The target was an HTH arsR-type domain-containing protein from Halobacteriales.

Target sequence: MSRKPVMSNDQSRPEERPIDDASELVRKNGLAQLFANRVRARIFAALFYAEKPLTTEELAAATNTTQTVVYEALDQLTEFRLLERVEDGELGNERYRFREDDELVEAIRTVAERATERYYD

Starting antibody Fv (heavy chain H: and light chain L:, each numbered sequentially): VH: EVQLVESGGGLVQPGGSLRLSCAASGFTLPLYYMHWVRQAPGKGLEWVGWILDLVNLKNYADSVKGRFTISADTSKNTAYLQMNSLRAEDTAVYYCARNGEPPIKRRSDSSRLAYWGQGTLVTVSS VL: DIQMTQSPSSLSASVGDRVTITCRASQDISSYLAWYQQKPGKAPKLLIYSASTLQSGVPSRFSGSGSGTDFTLTISSLQPEDFATYYCQQDAGNPYTFGQGTKVEIK

Modelled complex:
């Protein structure tokens, strides 16, 4: 099992944790985690529309944020196994693209297509 | 029907600046690759750059990097080419062009230039 | 950058002639090649994309062939409206470079 149980930083927490904590509900829900913030949404859009794999610098430009924020978002997405790293030959630059033929990637593509159609209709 | 209309060309001194517009109709501009292509008098076609405004991606020919900026205004359905530090060799007819299919499709043809404007002339001379 | 070299740079032909224009890429571009026609004072017009696919509305006398580095545009029976300059363009990667053009003139 590649996914750990959703763990807090410290297993010493009391047994009676508040269940109505909105942050905990997001941690438990895969859909909420996948779309947790605008940076992730912009990364998905950039990678679906880009003609080539993108570096973290290019993703930062596309998302109007910093490489640090992009790197953190990419790291948090690793449990969904949507992305693959592609090295850029002699320079060794890491580039990212969606995995091909992945069912979750195709589902997200369908969401992106339908959302774009409705927004611009 | 798809239409592209360039404007803003004219005579400008070396070192000057000029902004070209490409007004689009019949399609939603941010969803497509919008290209600028130029042609010096009596010469061939030279690709200048493109924008995919939906995701804020741009690319430029080396000859114009740092001097030219491509942008778009969604509310006006218009793309722009801001040209700074103009040189005599920038004298050309400037065309805007759109790719054939929206990049949202599984098969993207970002550089297949199916639709072109009529062009606008930029002359850089003292 | 991928350089595109066209041959010949110009040619003279008569109505009804078969005309062949070649384009060579400096590296393998698979089938990512387009052909454009341009008449004086007009914008270019896309004729062929993906090396051999005819753009909608383009007459069937135009055809394209090739893959890798060597490509050909053929006009099977030249018509009066075909006297123009023809450009190839690679669309395999940035920058999207054009060939230098081939002018087809009336003999």
């Amino acid at each position: 099992m590649s996914r750990k149980p959703v763990m807090s930083n410290d297993q010493s927490r009391p047994e009676e944790r508040p269940i109505d904590d909105a942050s905990e509900l997001v941690r438990k829900n895969g859909l909420a985690q996948l779309f947790a913030n605008r940076v992730r949404a912009r990364i998905f859009a950039a990678l679906f529309y880009a003609e080539k794999p993108l570096t973290t610098e290019e993703l930062a430009a596309a998302t109007n944020t910093t490489q640090t924020v992009v790197y953190e978002a990419l790291d948090q997405l690793t449990e969904f196994r949507l992305l693959e790293r592609v090295e850029d030959g002699e320079l060794g630059n890491e580039r990212y693209r969606f995995r091909e033929d992945d069912e979750l990637v195709e589902a997200i593509r369908t969401v992106a297509e339908r959302a774009t159609e409705r927004y611009y209709d | 029907e798809v239409q592209l209309v360039e404007s803003g060309g004219g005579l400008v001194q070396p070192g000057g600046s000029l902004r070209l517009s490409c007004a689009a109709s019949g399609f939603t501009l941010p969803l497509y690759y919008m290209h600028w292509v130029r042609q010096a008098p009596g010469k061939g076609l030279e690709w200048v750059g493109w924008i995919l405004d939906l995701v804020n991606l741009k690319n430029y020919a080396d000859s114009v990097k740092g001097r030219f900026t491509i942008s778009a205004d969604t509310s006006k359905n218009t793309a722009y080419l801001q040209m700074n530090s103009l040189r005599a060799e920038d004298t050309a007819v400037y065309y805007c062009a759109r790719n054939g299919e929206p990049p949202i499709k599984r098969r993207s043809d970002s550089s297949r230039l199916a639709y072109w404007g009529q062009g606008t002339l930029v002359t850089v001379s003292s | 950058d991928i350089q595109m070299t066209q041959s010949p740079s110009s040619l003279s032909a008569s109505v009804g002639d078969r005309v062949t224009i070649t384009c060579r890429a400096s590296q393998d571009i698979s089938s990512y090649l387009a052909w454009y026609q341009q008449k004086p004072g007009k914008a270019p017009k896309l004729l062929i994309y993906s090396a051999s696919t005819l753009q909608s509305g383009v007459p069937s006398r135009f055809s394209g062939s090739g893959s890798g580095t060597d490509f050909t545009l053929t006009i099977s029976s030249l018509q009066p409206e075909d006297f123009a300059t023809y450009y190839c363009q690679q669309d395999a990667g940035n920058p999207y470079t054009f060939g230098q053009g081939t002018k087809v003139e009336i003999k």

None of these binders was made or assayed, and all structures and outcomes are computed predictions.

The first variant, H:L57F in CDR-H2, ranked lower than the starting design. It exchanged a branched aliphatic side chain for a larger aromatic one. Neither design could be placed reliably on the target, so no contact explained the difference.

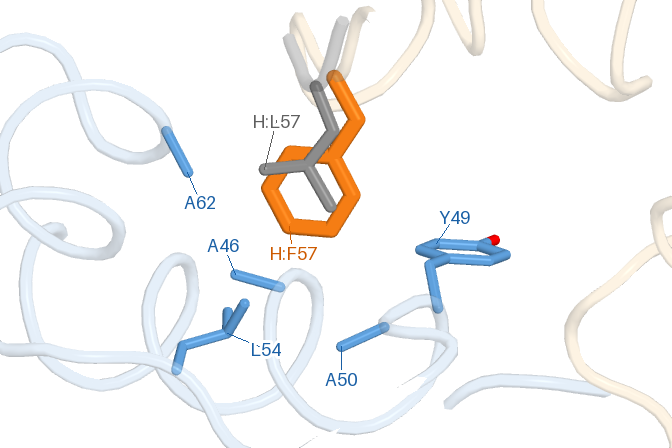
H:L57F with target A46, Y49, A50, L54 and A62, showing the old side chain in gray, the new one in orange and the target residues in blue. In every panel, a dashed line is a polar contact in that particular model; some don't hold up in repeat predictions, and the text doesn't count them.

H:L54W in CDR-H2, combined with L:G93N in CDR-L3, was predicted to be deleterious relative to the starting design. One loop received a bulky indole, and the other a polar amide in place of a flexible glycine. The binding mode remained uncertain, and the two effects could not be separated.

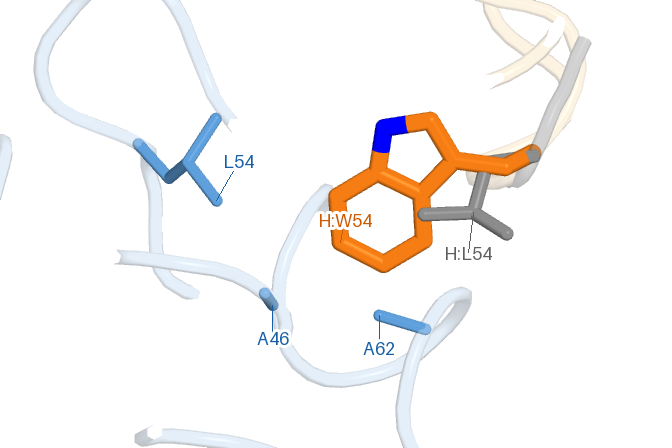
H:L54W with target A46, L54 and A62, the previous binder superimposed on the new pose.

A variant with two new histidines, H:V55H in CDR-H2 and H:S110H in CDR-H3, ranked below the starting design. An imidazole replaced a small hydrophobic side chain at the first site and a small polar one at the second. There were no dependable contacts to interpret before or after.

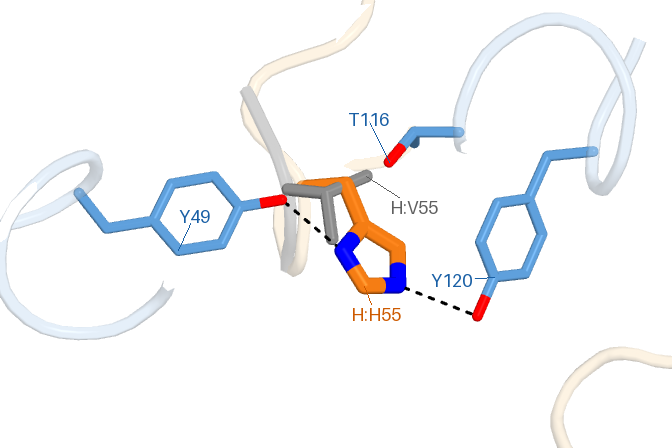
H:V55H with target Y49, T116 and Y120, the previous binder overlaid on the new pose.

H:L31S in CDR-H1 was predicted to be deleterious, and the starting design was retained. Serine removed most of the nonpolar surface that leucine offered. That loss may have mattered, although the complex was too poorly defined to show it.

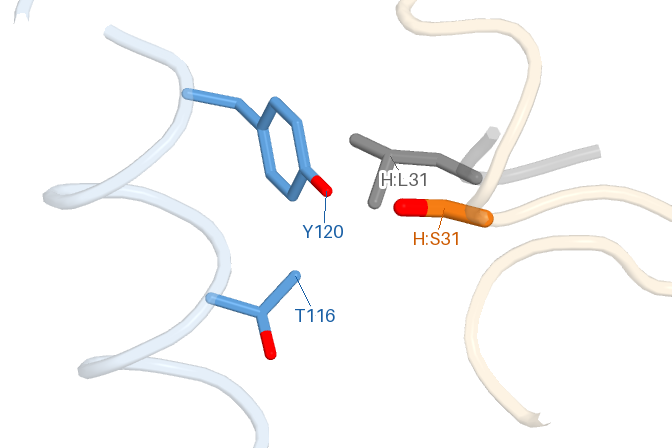
H:L31S with target T116 and Y120.

Pairing H:L57Y with L:G93A gave a design that ranked lower than the start and still had no settled orientation on the target. This was the second aromatic residue tried at H:57. The result was consistent with a preference for leucine there, but the alanine could also have contributed.

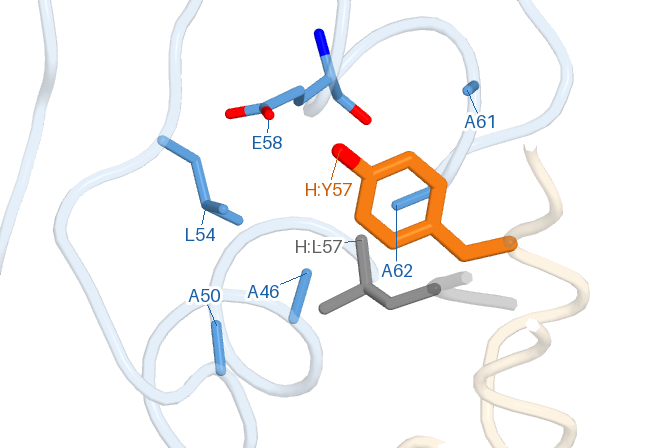
H:L57Y with target A46, A50, L54, E58, A61 and A62.

The adjacent CDR-H2 substitutions H:L54F and H:V55I were together predicted to be deleterious against the starting design. Both enlarged a side chain while keeping it hydrophobic. The extra nonpolar bulk did not yield a defined complex, and the cause of the decline was unclear.

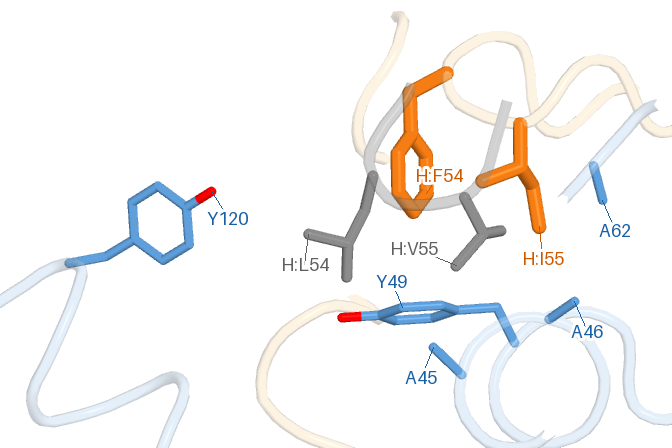
H:L54F and H:V55I with target A45, A46, Y49, A62 and Y120.

With H:P30Y in CDR-H1 and H:I104H in CDR-H3, the binder ranked lower than the starting design. The first substitution released the backbone constraint of proline, and the second made a hydrophobic position more polar. Neither model was reliable enough to connect these changes to the interface.

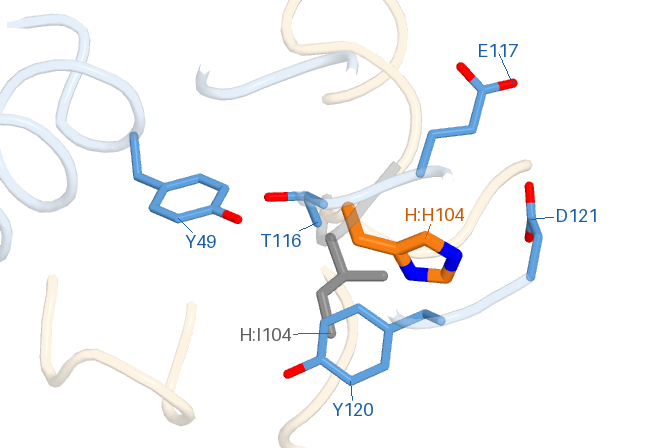
H:I104H with target Y49, T116, E117, Y120 and D121, the previous binder superimposed on the new pose.

L:G93L alone was predicted to be neutral. The position appeared to tolerate a sizeable side chain in place of glycine, but the placement of the antibody stayed unresolved. The starting sequence remained the best design so far.

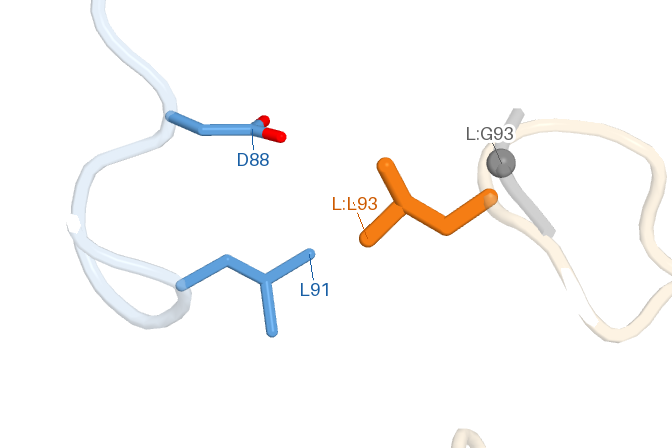
L:G93L with target D88 and L91, the previous binder overlaid on the new pose.

H:L54I together with L:G93T ranked higher than the starting design and became the best design so far. Unlike its parent, this variant adopted a credible binding mode. H:I54 lay against the aromatic target residues Y49 and Y120, suitable partners for an aliphatic side chain, while L:T93 only grazed target R95. Both new residues were β-branched and may have restricted the conformations of their loops, but the gain could not be assigned to either. Both were carried forward.

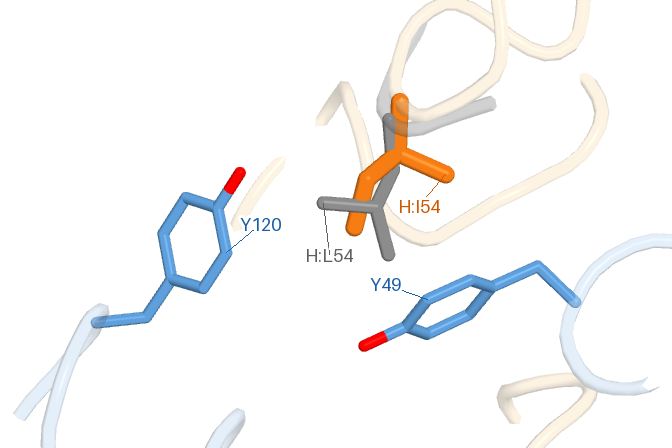
H:L54I with target Y49 and Y120.

Adding H:L31Q in CDR-H1 and H:K105R in CDR-H3 to that design was predicted to be deleterious. H:L31 had nestled against target Y49, T116 and Y120, whereas H:K105 had made only marginal contact with target E113. After the substitutions, the binding mode was again uncertain. A polar amide may have been a poor match for the two tyrosine rings, in line with the earlier serine result at H:31, although an effect of the arginine could not be excluded.

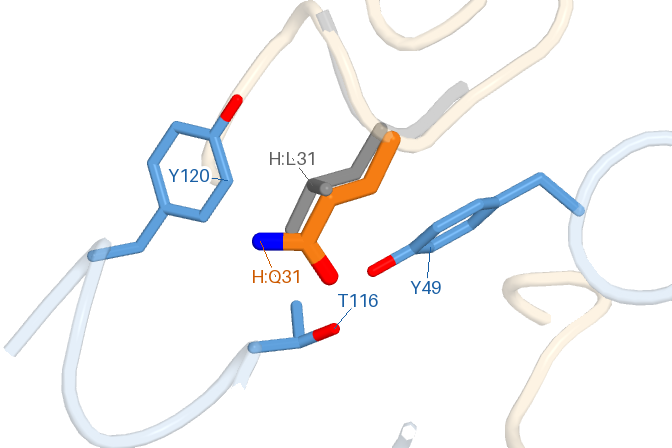
H:L31Q with target Y49, T116 and Y120.

H:R106Q in CDR-H3 ranked about level with the best design so far and was not kept. The arginine had no persistent partner on the target, and the glutamine merely brushed target E51. The positive charge therefore seemed to contribute little in this background.

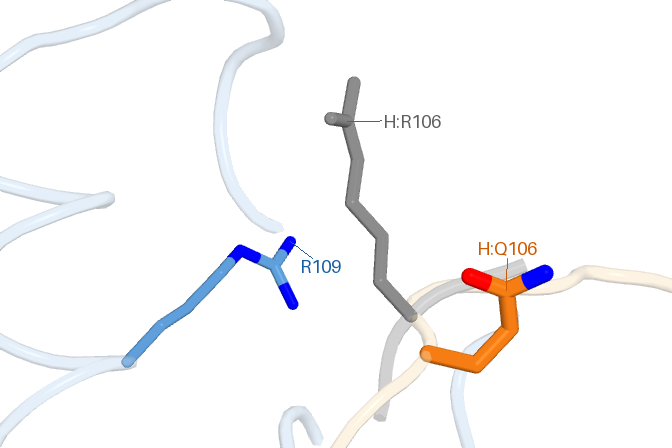
H:R106Q with target R109.

The CDR-H2 pair H:V55Y and H:L57I ranked far lower than the best design so far. H:V55 had rested against target A45, A46 and Y49, and H:L57 against target L54, E58 and A62. With the new residues, the antibody could no longer be positioned reliably. The short alanine side chains probably let the loop approach closely, leaving little room for tyrosine or for the different branching of isoleucine. The variant did not distinguish these possibilities.

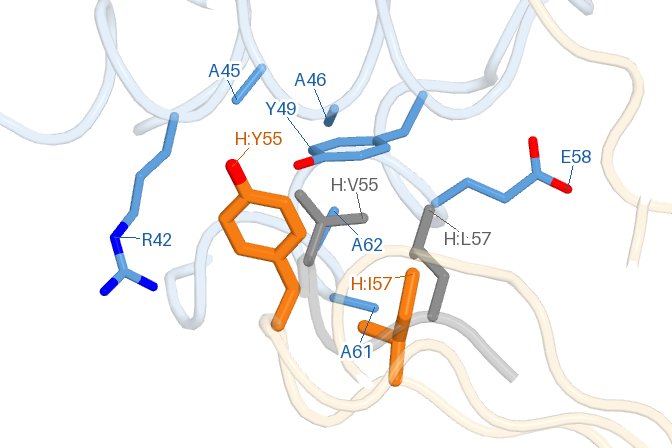
H:V55Y and H:L57I with target R42, A45, A46, Y49, E58, A61 and A62.

For H:S110Y in CDR-H3, the predicted effect was neutral, leaving the best design so far unchanged. Serine had lightly contacted target A50 and K52, and the larger tyrosine leaned on target E51 and K52. The fuller contact brought no advantage, perhaps because an uncharged ring did little to complement these charged residues.

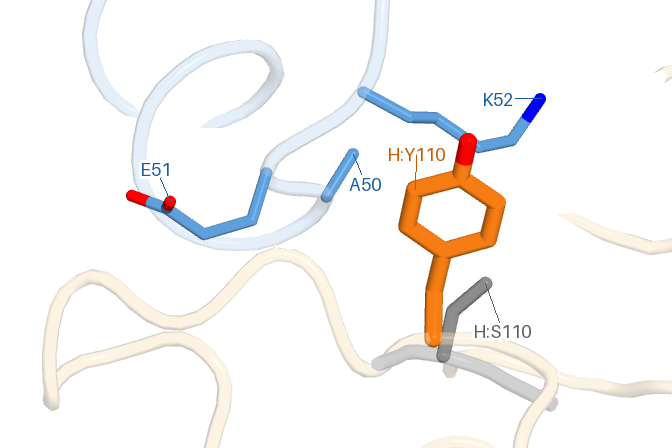
H:S110Y with target A50, E51 and K52.

H:I54P was predicted to be strongly deleterious relative to the best design so far. Isoleucine had contacted target Y49 and Y120, whereas the proline variant had no well-defined binding mode. Proline restricts the backbone and lacks an amide hydrogen, so it may have distorted CDR-H2 as well as offering less surface to the tyrosines.

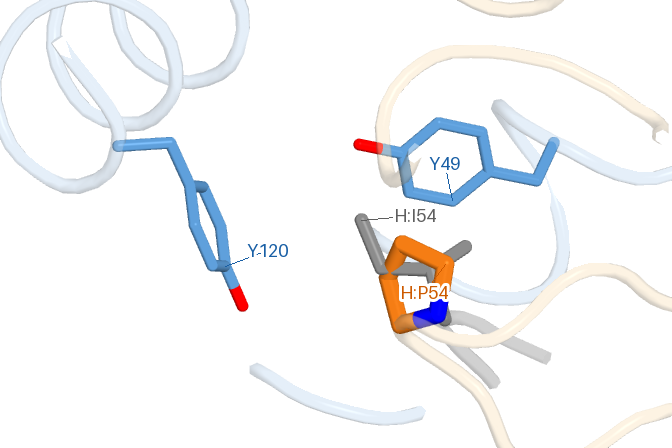
H:I54P with target Y49 and Y120.

L:Y96R in CDR-L3 ranked far higher and became the best design so far. Tyrosine had made only glancing contact with target K52, whereas arginine formed a salt bridge with target E51. The heavy chain also engaged that glutamate: H:N99 gained a hydrogen bond to it, and H:Y33 moved its hydrogen bond from the backbone of target A50 to that of E51. H:P102 came to rest on target Y49, while H:L52 lost contact with target A50 and H:I54 with target Y120. The predicted benefit belonged to this single substitution, probably because the long, positively charged side chain complemented the carboxylate and helped organize polar contacts around it.

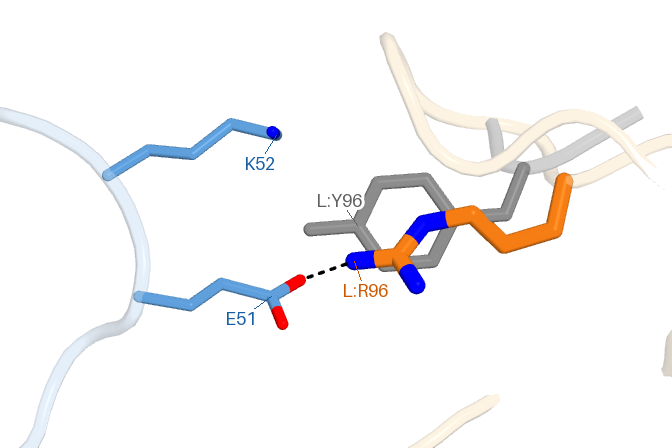
L:Y96R with target E51 and K52.

The reversion H:I54L, combined with L:P95L in CDR-L3, was predicted to be beneficial, and both substitutions entered the best design so far. Leucine at H:54 lay against target Y49 as isoleucine had, and neither residue at L:95 made a lasting target contact. The neighbouring L:N94, however, gained a hydrogen bond to target E58. Removing the proline may have freed CDR-L3 to form that bond, but neither substitution was examined alone.

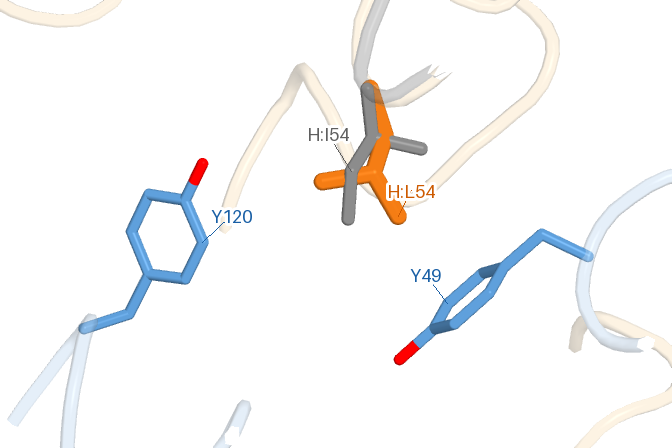
H:I54L with target Y49 and Y120.

H:P103L and H:I104N, adjacent in CDR-H3, together ranked far lower than the best design so far. H:P103 had contacted target Y49, A50 and E51, and H:I104 had fitted against target F48, Y49, A112 and E113. The backbones of both had hydrogen-bonded to target R109, and that of H:I104 also to the backbone of target F48. In the variant, H:L103 kept only the contact with target Y49, and H:N104 just reached target E113, T116 and E117.

The changes extended to other loops. H:L31 lost contact with target Y49 and T116, and H:Y33 with target A50. A new contact between H:V55 and target Y49 did not compensate, nor did hydrogen bonds from H:N56 to the backbone of target A61 and from H:N59 to target E58. The rigid proline and hydrophobic isoleucine had probably formed an anchor whose loss shifted the interface, although their individual shares were unknown.

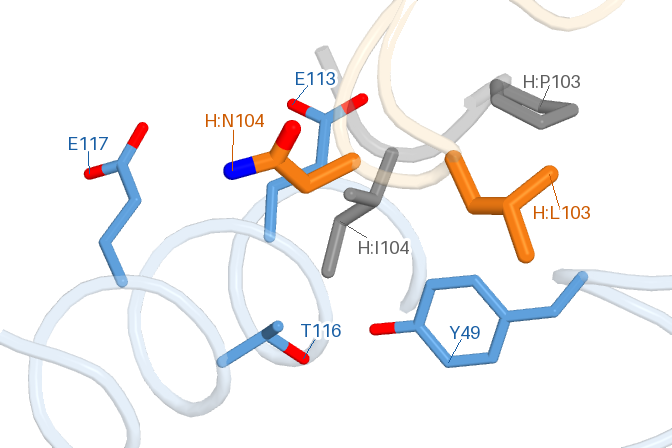
H:P103L and H:I104N with target Y49, E113, T116 and E117, the previous binder superimposed on the new pose.

The best design overall was the one produced by H:I54L and L:P95L. Because H:54 had returned to leucine, it differed from the start only by L:G93T, L:P95L and L:Y96R. It ranked far higher than the starting design, and its interface was predicted with moderate confidence.

Final sequence: VH: EVQLVESGGGLVQPGGSLRLSCAASGFTLPLYYMHWVRQAPGKGLEWVGWILDLVNLKNYADSVKGRFTISADTSKNTAYLQMNSLRAEDTAVYYCARNGEPPIKRRSDSSRLAYWGQGTLVTVSS VL: DIQMTQSPSSLSASVGDRVTITCRASQDISSYLAWYQQKPGKAPKLLIYSASTLQSGVPSRFSGSGSGTDFTLTISSLQPEDFATYYCQQDATNLRTFGQGTKVEIK

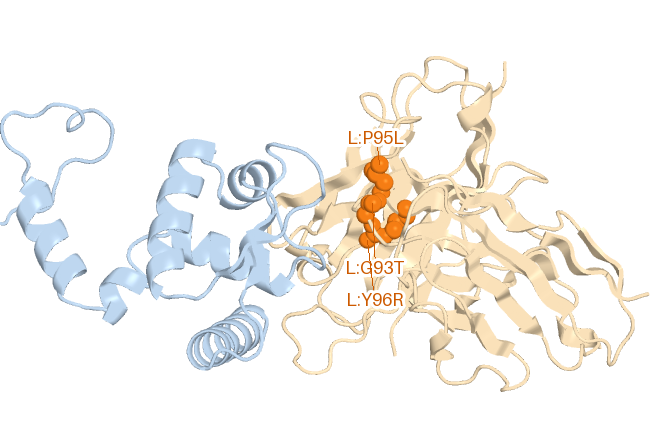
The final complex, with the target in pale blue, the binder in pale orange and the side chains that differ from the start as orange spheres.

Overall, the predictions favored a binder that surrounded target Y49 with nonpolar side chains and gave target E51 charged and polar partners. The clearest preference was for arginine at L:96, joined at that glutamate by hydrogen bonds from H:Y33 and H:N99. In CDR-L3, L:N94 also hydrogen-bonded to target E58, and the backbone of L:D91 to target K52.

Around target Y49, the favored residues were leucines at H:31, H:52 and H:54, prolines at H:102 and H:103, and isoleucine at H:104, with the last two also supplying backbone hydrogen bonds. The aliphatic H:V55 suited target A45 and A46, and H:L57 suited target L54, E58 and A62. H:T28 and the framework residue H:T74 joined H:L31 against target Y120. H:K105 formed a salt bridge with target E113, and H:R106 with target E106 and E113. The need for H:R106 was doubtful, since it lay near the like-charged target R109 and its replacement had been neutral in an earlier background.

The predictions argued against polar residues at H:31, proline at H:54 and aromatic residues at H:57. On the weaker evidence of paired substitutions, they also favored avoiding larger side chains at H:54 and H:55, and keeping H:P103 and H:I104 intact.